Biochemist: The target is a PEP-CTERM sorting domain-containing protein from Nitrospiraceae, with this sequence: MKHLKMLLAVGLLLFSASQSWAIPLTVGGSPQLFQFTGGTGWIDIPSDGYQFTTTSSVKIDLTDRLLIGDRYQLYVNNTYMMTTSPITYALDGLQTGATTFNEAWSNPYLSKGSLYLGPGTYDLDIKVVRVARGVTYGSGYIRATNNVPEPATILMLGAGILGLGLLQYRKWFRTNS

The starting design is a 63-residue minibinder: MTLQEKINDYSERIAEAAEEEGSVVITIMIDGIPVTIDAKYDPNKDIEAEVRKRYEEAVAAAQ

Folding the sequences together gives this model.
Amino acid sequence: MKHLKMLLAVGLLLFSASQSWAIPLTVGGSPQLFQFTGGTGWIDIPSDGYQFTTTSSVKIDLTDRLLIGDRYQLYVNNTYMMTTSPITYALDGLQTGATTFNEAWSNPYLSKGSLYLGPGTYDLDIKVVRVARGVTYGSGYIRATNNVPEPATILMLGAGILGLGLLQYRKWFRTNS
Amino acid sequence: MTLQEKINDYSERIAEAAEEEGSVVITIMIDGIPVTIDAKYDPNKDIEAEVRKRYEEAVAAAQ
């Protein structure tokens, strides 16, 4: 028991103090709870955000939890990518009781958003840009799932690559003939 | 805030949301008690009475 308490304390300190200790986000894994305690600004649990590498397309889901009124920004590799949905101001500060990801995700009054990423290695950072009325702390969920791009998107990308290839081929053929 | 003050405040906010959006379907926590309100906008409806009723029902069910 004593060794377990010491291990938990050391693990928590190492986990919370390291920027090189960005939490791995498992594609297809469980939603991850994040927290903030200092109002607007970067979240502080985990303070270094999340990291993952993928060889497939990924959907990132980000949602507020419990209290209506929080809004977040998602940064990917230090680049702003999205702000979670607007809130219903009349309901600001009300507690929904939505404690799990599925409850929060299905609640239209909790601010949320999704982002699609191709293959690559990504650092995800979450910034609080609005805090629910009456508090300076909050929490939310983030998850990554495997996602196949829409067929139309794949077709447009393929047509673009083929179009560029055909233009290069025509140029080369003319200059060599 | 007292219980009555919370019920009054939340009811006013739910009524305002229903007016702006046409309807509201929400579960809120009042002193740890989940209270579900499913309301279309109706200027003649007493939202406070409904919130109080749902709260009292939820408390009774928890005992």

How does it sit?

Structural biologist: The structures and binding effects are all computed, and could be mistaken. From the binder's first helix, Tyr10 and Arg13 lie against target Leu94, Arg13 and Glu16 against Ala90, and Ala17 against Leu91. Arg13 also hydrogen-bonds to the Asp92 backbone, and Glu21 to Thr88.

On the binder's first strand, Val24, Val25 and Ile26 meet target Tyr109, with Ile26 also reaching Leu91, while Met29 pairs its backbone with Gln95. Residues numbered above 63 are always the target's. Each new design is compared with the template, the best design so far.

Biochemist: Sort Glu12Arg with Glu21Leu into a bin: stronger, weaker or no change.

Structural biologist: Predicted stronger, so both enter the template. Helix position 12 has no lasting target contact either way. Leu21 gives up the hydrogen bond to Thr88 and only grazes Thr88 and Tyr109. Removing two acids may help, but the contacts don't explain the gain.

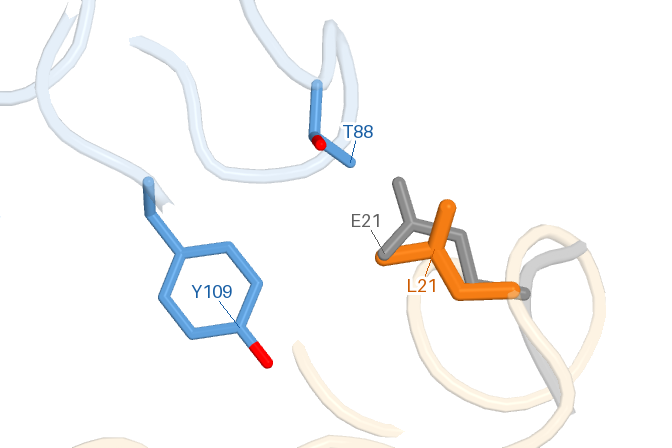
Glu21Leu near target Thr88 and Tyr109, with the old side chain gray, the new one orange and target residues blue. Each close-up shows one of several predicted models, with close polar atoms joined by dashes; the description keeps to bonds found in a majority of the models.

Biochemist: Is binding better after Ala17Ile and Ile28Leu?

Structural biologist: No, it's predicted to be far worse. Ala17 sits against target Leu91 and strand residue Ile28 against Leu94, but the variant has no reliable placement. Isoleucine may crowd a spot suited to a methyl group, or leucine's different branching may fit poorly.

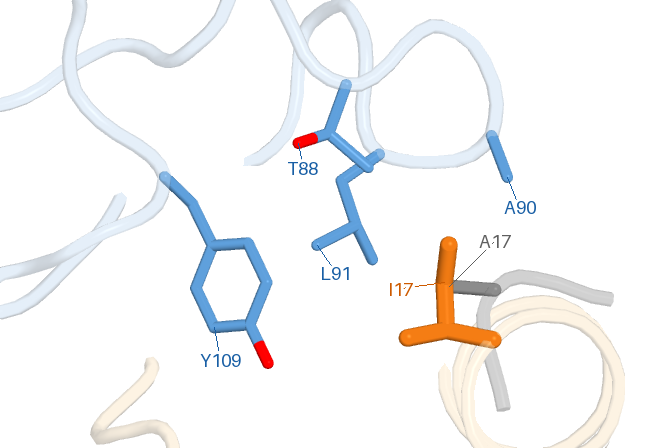
Ala17Ile beside target Thr88, Ala90, Leu91 and Tyr109.

Biochemist: Do Arg13Thr and Ala17His weaken or strengthen binding?

Structural biologist: They weaken it greatly in the prediction, leaving the docking uncertain. Threonine is probably too short for arginine's reach to the target backbone, and histidine brings a polar ring up to Leu91.

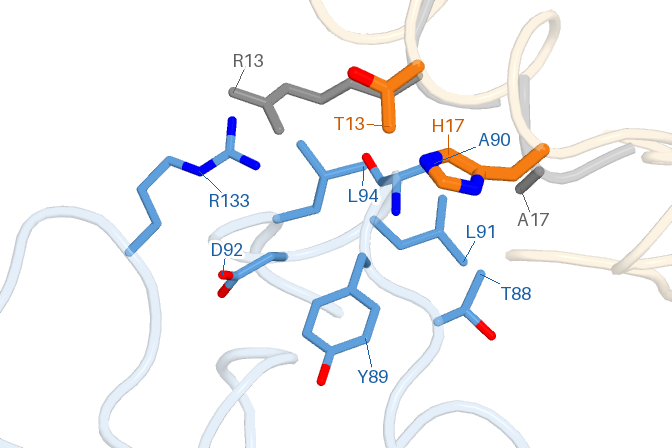
Arg13Thr and Ala17His overlaid on the template's pose, near target Ala90, Leu91, Asp92 and Leu94.

Biochemist: If built, would a design with Met1Gln, Ser11Ala and Glu50Ala beat the template?

Structural biologist: Most likely, and by a wide predicted margin, so it becomes the template. None of these positions touches the target steadily before or after, and Ile26 even loses its Leu91 contact. Alanine favors helices, so at 11 and 50, one in each helix, it might steady the fold, though no substitution can be singled out.

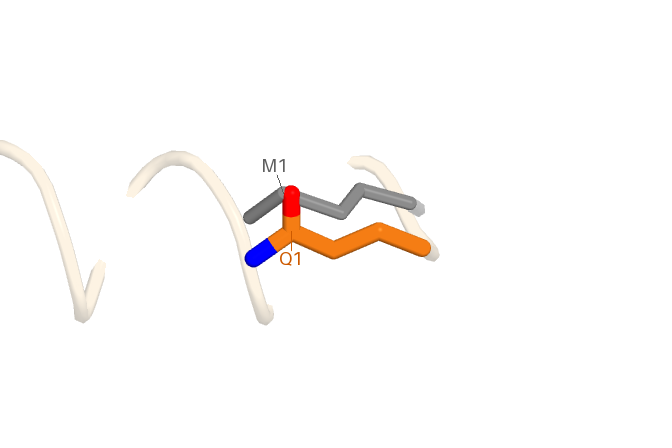
Met1Gln, with no target residue close enough to draw.

Biochemist: What would you expect from Arg13Glu with Leu21Glu?

Structural biologist: Expect much weaker binding, with no dependable pose. Arg13 lies near target Arg133, so an acid might seem attractive. But in this template it donates hydrogen bonds to the backbones of Ala90 and Asp92, which glutamate cannot do. Restoring the acid at 21 may add to the cost.

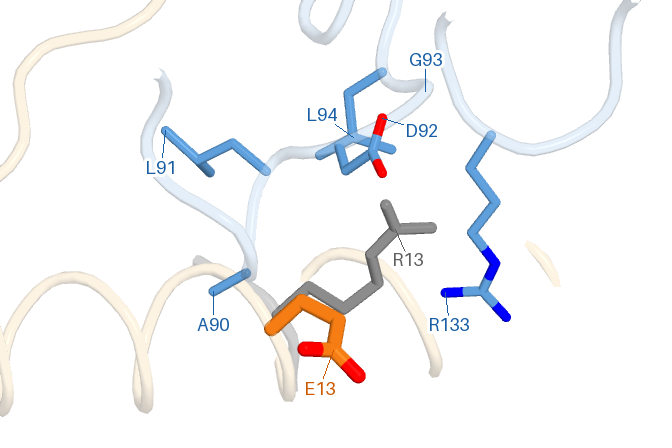
Arg13Glu overlaid on the template's pose, near target Ala90, Asp92, Leu94 and Arg133.

Biochemist: Which way does binding move with Ile14Val and Ile28Lys?

Structural biologist: Steeply downward, as modelled, and the binder finds no clear position. Helix residue Ile14 only brushes target Leu91, while Ile28 rests on Leu94. Lysine puts a charge at that hydrophobic contact, a plausible cause, although the smaller valine could also loosen the helix's packing.

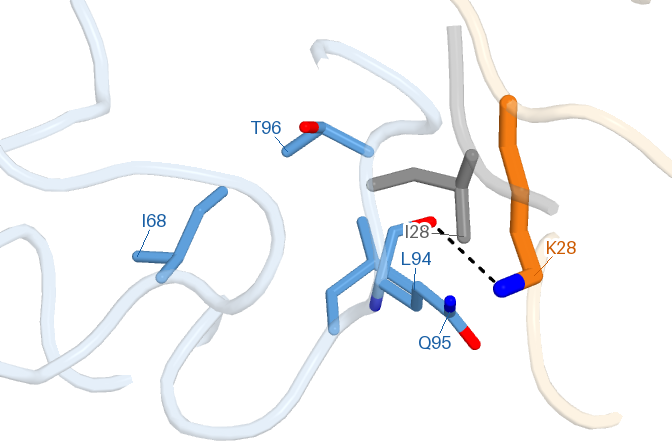
Ile28Lys near target Ile68, Leu94, Gln95 and Thr96.

Biochemist: Which bin takes Arg13Ala, Ile26Tyr and Ile28Ala?

Structural biologist: Predicted much weaker, without a trustworthy complex. The two alanines strip away most of two side chains that cover target Leu94, including arginine's hydrogen-bonding tip. Tyrosine may also be too bulky where Ile26 meets Tyr109.

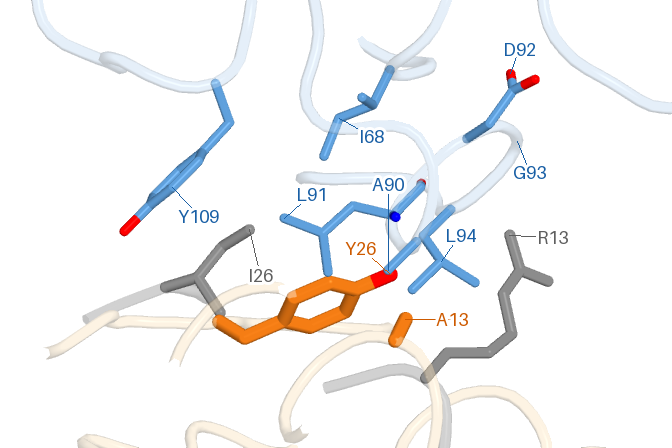
Arg13Ala and Ile26Tyr overlaid on the template's pose, near target Leu91, Asp92, Leu94 and Tyr109.

Biochemist: Is binding better with Ile14Met and Glu20Ser?

Structural biologist: No, the prediction is far worse. Met14 makes fuller contact with target Leu91 than isoleucine does, while Ser20 loses glutamate's faint touch on Thr88. Those contacts hardly account for the drop; serine's poorer helix preference could contribute.

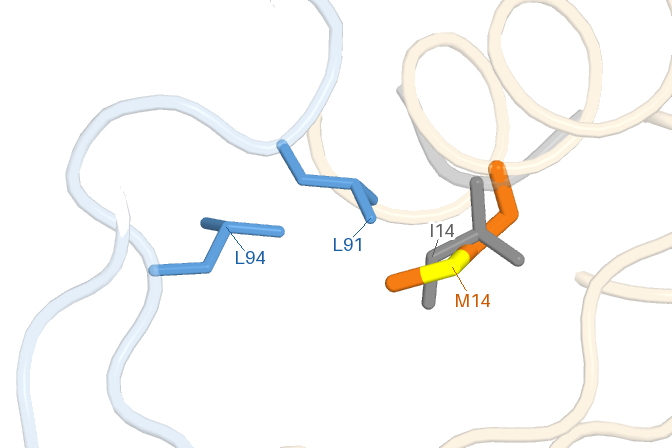
Ile14Met beside target Leu91 and Leu94.

Biochemist: Do Leu21Glu and Thr36His strengthen binding or weaken it?

Structural biologist: They weaken predicted binding. Glu21 regains its hydrogen bond and close contact with target Thr88, while position 36, on the second strand, stays off the interface. Perhaps that bond doesn't repay the cost of taking water from a carboxylate, but histidine could share the blame.

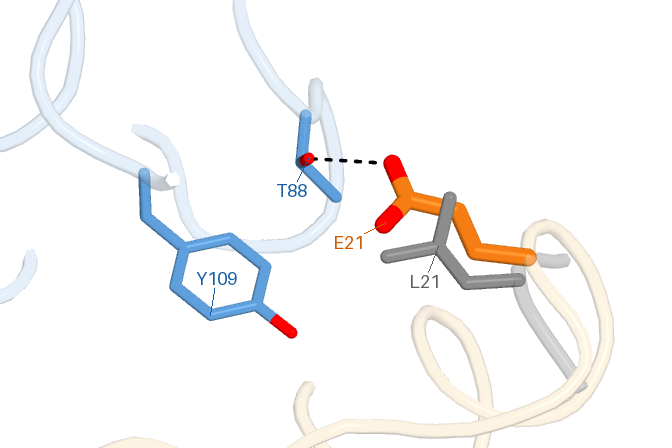
Leu21Glu near target Thr88 and Tyr109.

Biochemist: Would a design carrying Tyr10Trp and Ala17Arg beat the template?

Structural biologist: Probably not; it's predicted to fall far short, with its placement unresolved. Both substitutions enlarge residues already against the target, at Leu94 and Leu91 respectively. Crowding is a reasonable guess, and arginine adds charge beside a leucine.

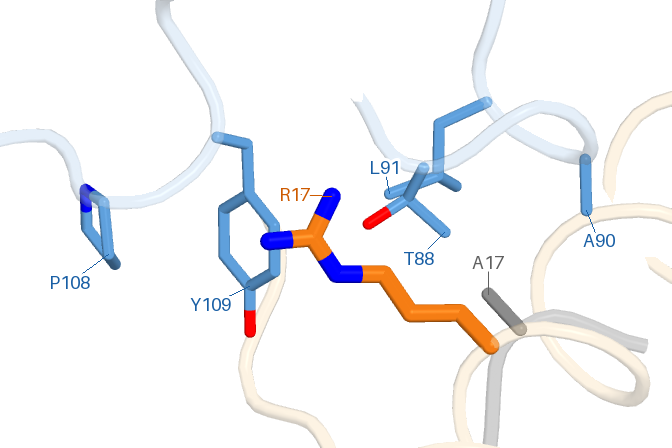
Ala17Arg overlaid on the template's pose, near target Ala90, Leu91 and Tyr109.

Biochemist: What should we expect of Arg13Trp, Glu20Val and Leu21Tyr?

Structural biologist: Expect far weaker binding and no settled arrangement. Positions 20 and 21 only skim the target around Thr88, so I suspect position 13. A rigid indole is unlikely to reproduce arginine's hydrogen bonds to both Ala90 and Asp92.

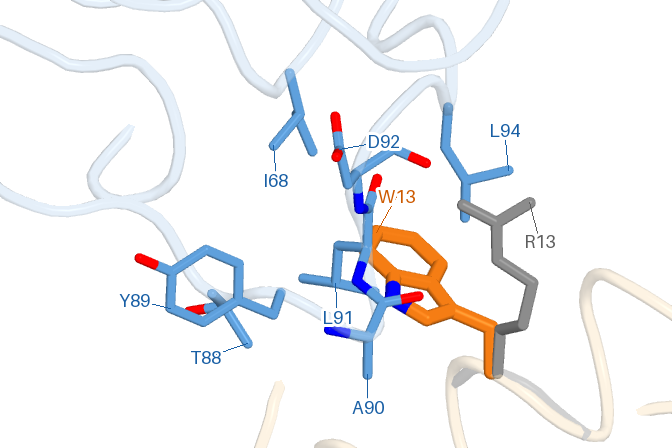
Arg13Trp overlaid on the template's pose, near target Ala90, Leu91, Asp92 and Leu94.

Biochemist: In which direction do Glu20Ala and Ser23Ala move binding?

Structural biologist: Sharply downward in the prediction. Ala20 loses the light Thr88 contact, strand position 23 still brushes Tyr109, and Arg13 loses its hydrogen bond to Ala90. Alanine suits helices, so helix preference cannot explain both Glu20 replacements that keep a pose; the glutamate may help position the helix.

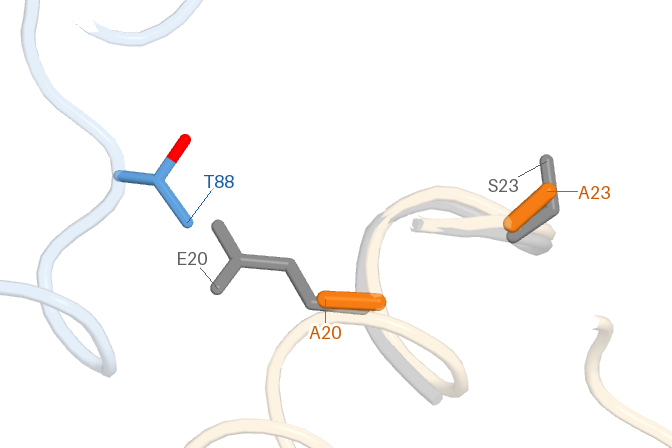
Ser23Ala and Glu20Ala with target Thr88.

Biochemist: Where would you sort Val24Ile, Thr27Tyr and Met29Asp?

Structural biologist: Under much weaker predicted binding, despite added contacts. Ile24 reaches target Leu91 as well as Tyr109. Tyr27 trades light contact with Gln95 and Thr96 for a backbone bond to Gly97, lying against it and Ala98. Tyr10 gains a bond to the Gln95 backbone, and Ile26 regains Leu91. Asp29 keeps the backbone pairing but loses methionine's side-chain contact with Gln95 and Gly97, which may outweigh those gains.

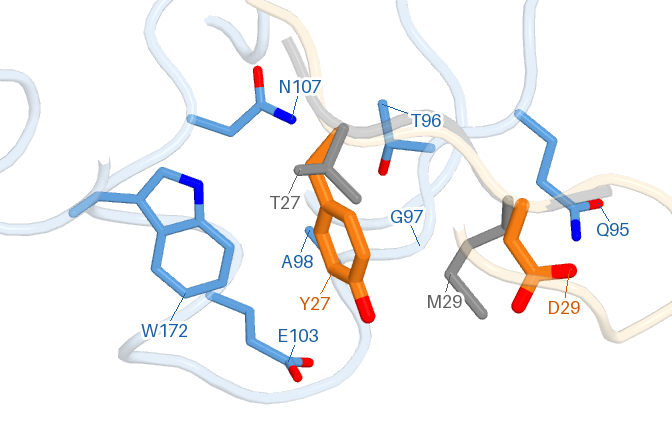
Thr27Tyr and Met29Asp near target Gln95, Thr96, Gly97 and Ala98, with the template overlaid on the new pose.

Biochemist: Is binding any better after Ile26Leu and Met29Tyr?

Structural biologist: No, it's modelled as worse. Leu26 still meets target Tyr109, and Tyr29 keeps methionine's contacts while adding Thr96, so the contacts give no clear reason. Leucine's lower strand preference or tyrosine's stiffer shape might matter.

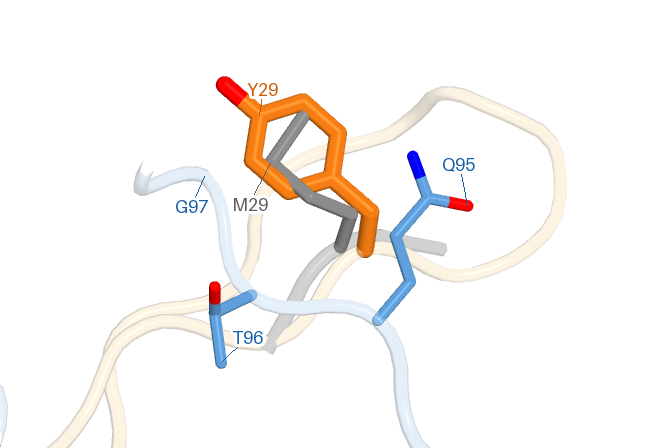
Met29Tyr beside target Gln95, Thr96 and Gly97.

Biochemist: Do Arg13Ile, Ala17Asn and Ile28Val weaken or strengthen it?

Structural biologist: They weaken predicted binding severely, and the pose is no longer credible. Isoleucine cannot make arginine's hydrogen bonds, asparagine sets a polar group against target Leu91, and valine offers Leu94 one carbon less. Any of these could be responsible.

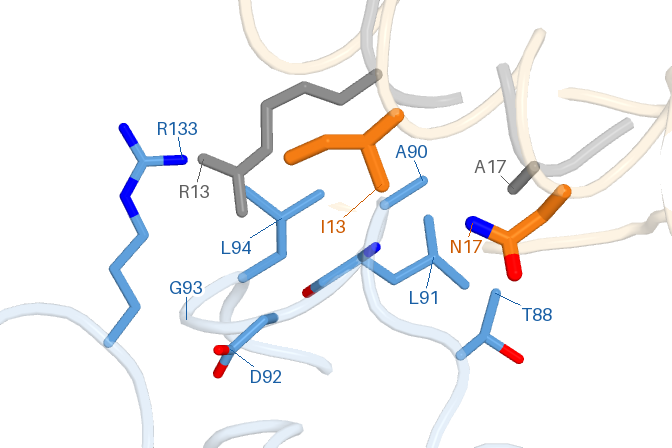
Arg13Ile and Ala17Asn overlaid on the template's pose, near target Ala90, Leu91, Asp92 and Leu94.

Biochemist: Would Ala17Phe with Met29Ser outdo the template?

Structural biologist: Probably not; it's expected to fall well short, with no convincing docking. Serine removes most of the side chain lying along target Gln95 and Gly97. Phenylalanine matches Leu91 chemically, but larger residues at 17 accompany a lost pose whether polar or hydrophobic, which suggests limited room.

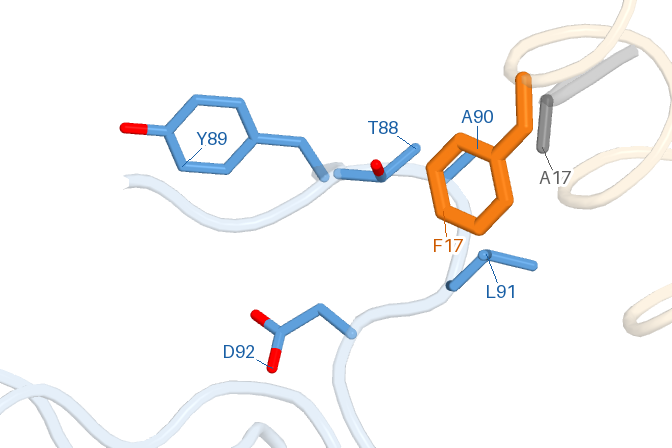
Ala17Phe overlaid on the template's pose, near target Thr88, Ala90 and Leu91.

Biochemist: What would you expect with Val25Ile and Met29Glu?

Structural biologist: Expect much weaker binding, with the binder's position in doubt. Val25 bonds to target Tyr109 through its backbone, which isoleucine could in principle preserve. Glutamate is the likelier culprit, replacing a flexible nonpolar surface with charge beside Gln95 and Gly97.

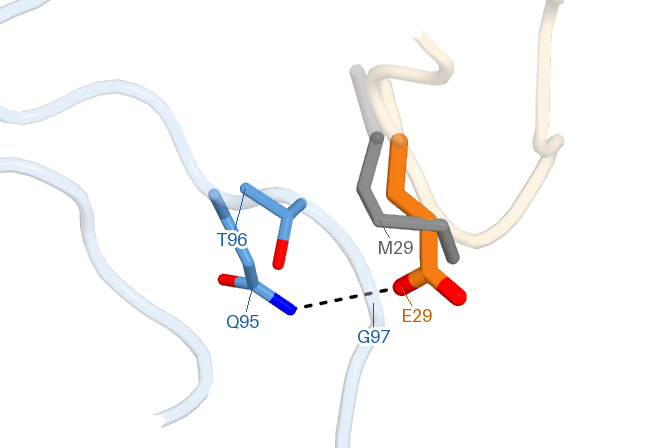
Met29Glu near target Gln95, Thr96 and Gly97.

Biochemist: Which design comes out best overall?

Structural biologist: The one carrying Met1Gln, Ser11Ala, Glu12Arg, Glu21Leu and Glu50Ala. It has a confidently modelled interface and is predicted to bind far better than the start. Its sequence is: QTLQEKINDYARRIAEAAEELGSVVITIMIDGIPVTIDAKYDPNKDIEAAVRKRYEEAVAAAQ

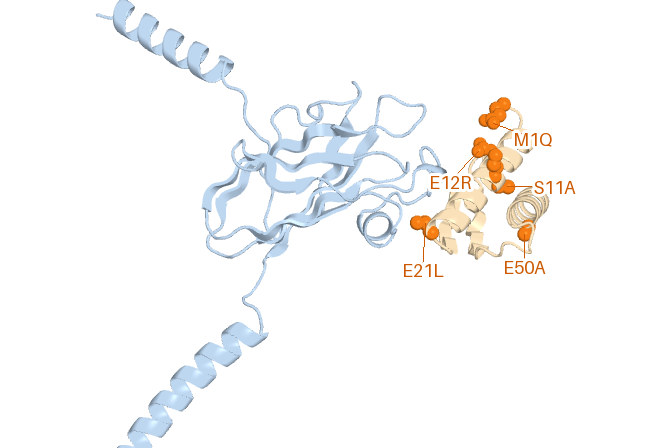
The final complex, with the target pale blue, the binder pale orange and side chains that differ from the start as orange spheres.

Biochemist: So what does this target want from a binder?

Structural biologist: The predictions favor a helix and strand covering target Leu91, Leu94 and Tyr109. On the helix, they favor Tyr10 against Leu94, Glu16 against Ala90, a small Ala17 against Leu91, and a long hydrogen-bond donor, Arg13, reaching the Ala90 and Asp92 backbones. At the edge, they lean toward keeping Glu20 and having leucine at 21.

On the strand, they favor branched hydrophobic residues, Val24 and Ile26 at Tyr109 and Ile28 at Leu94, plus backbone hydrogen bonds from Val25 and Met29, with methionine's flexible side chain along Gln95 and Gly97.

They argue against replacing Arg13, enlarging Ala17, shrinking or charging positions 28 and 29, and assuming that extra contacts help. Substitutions away from the interface deserve attention too. Since every design changes several residues together, each preference remains an inference.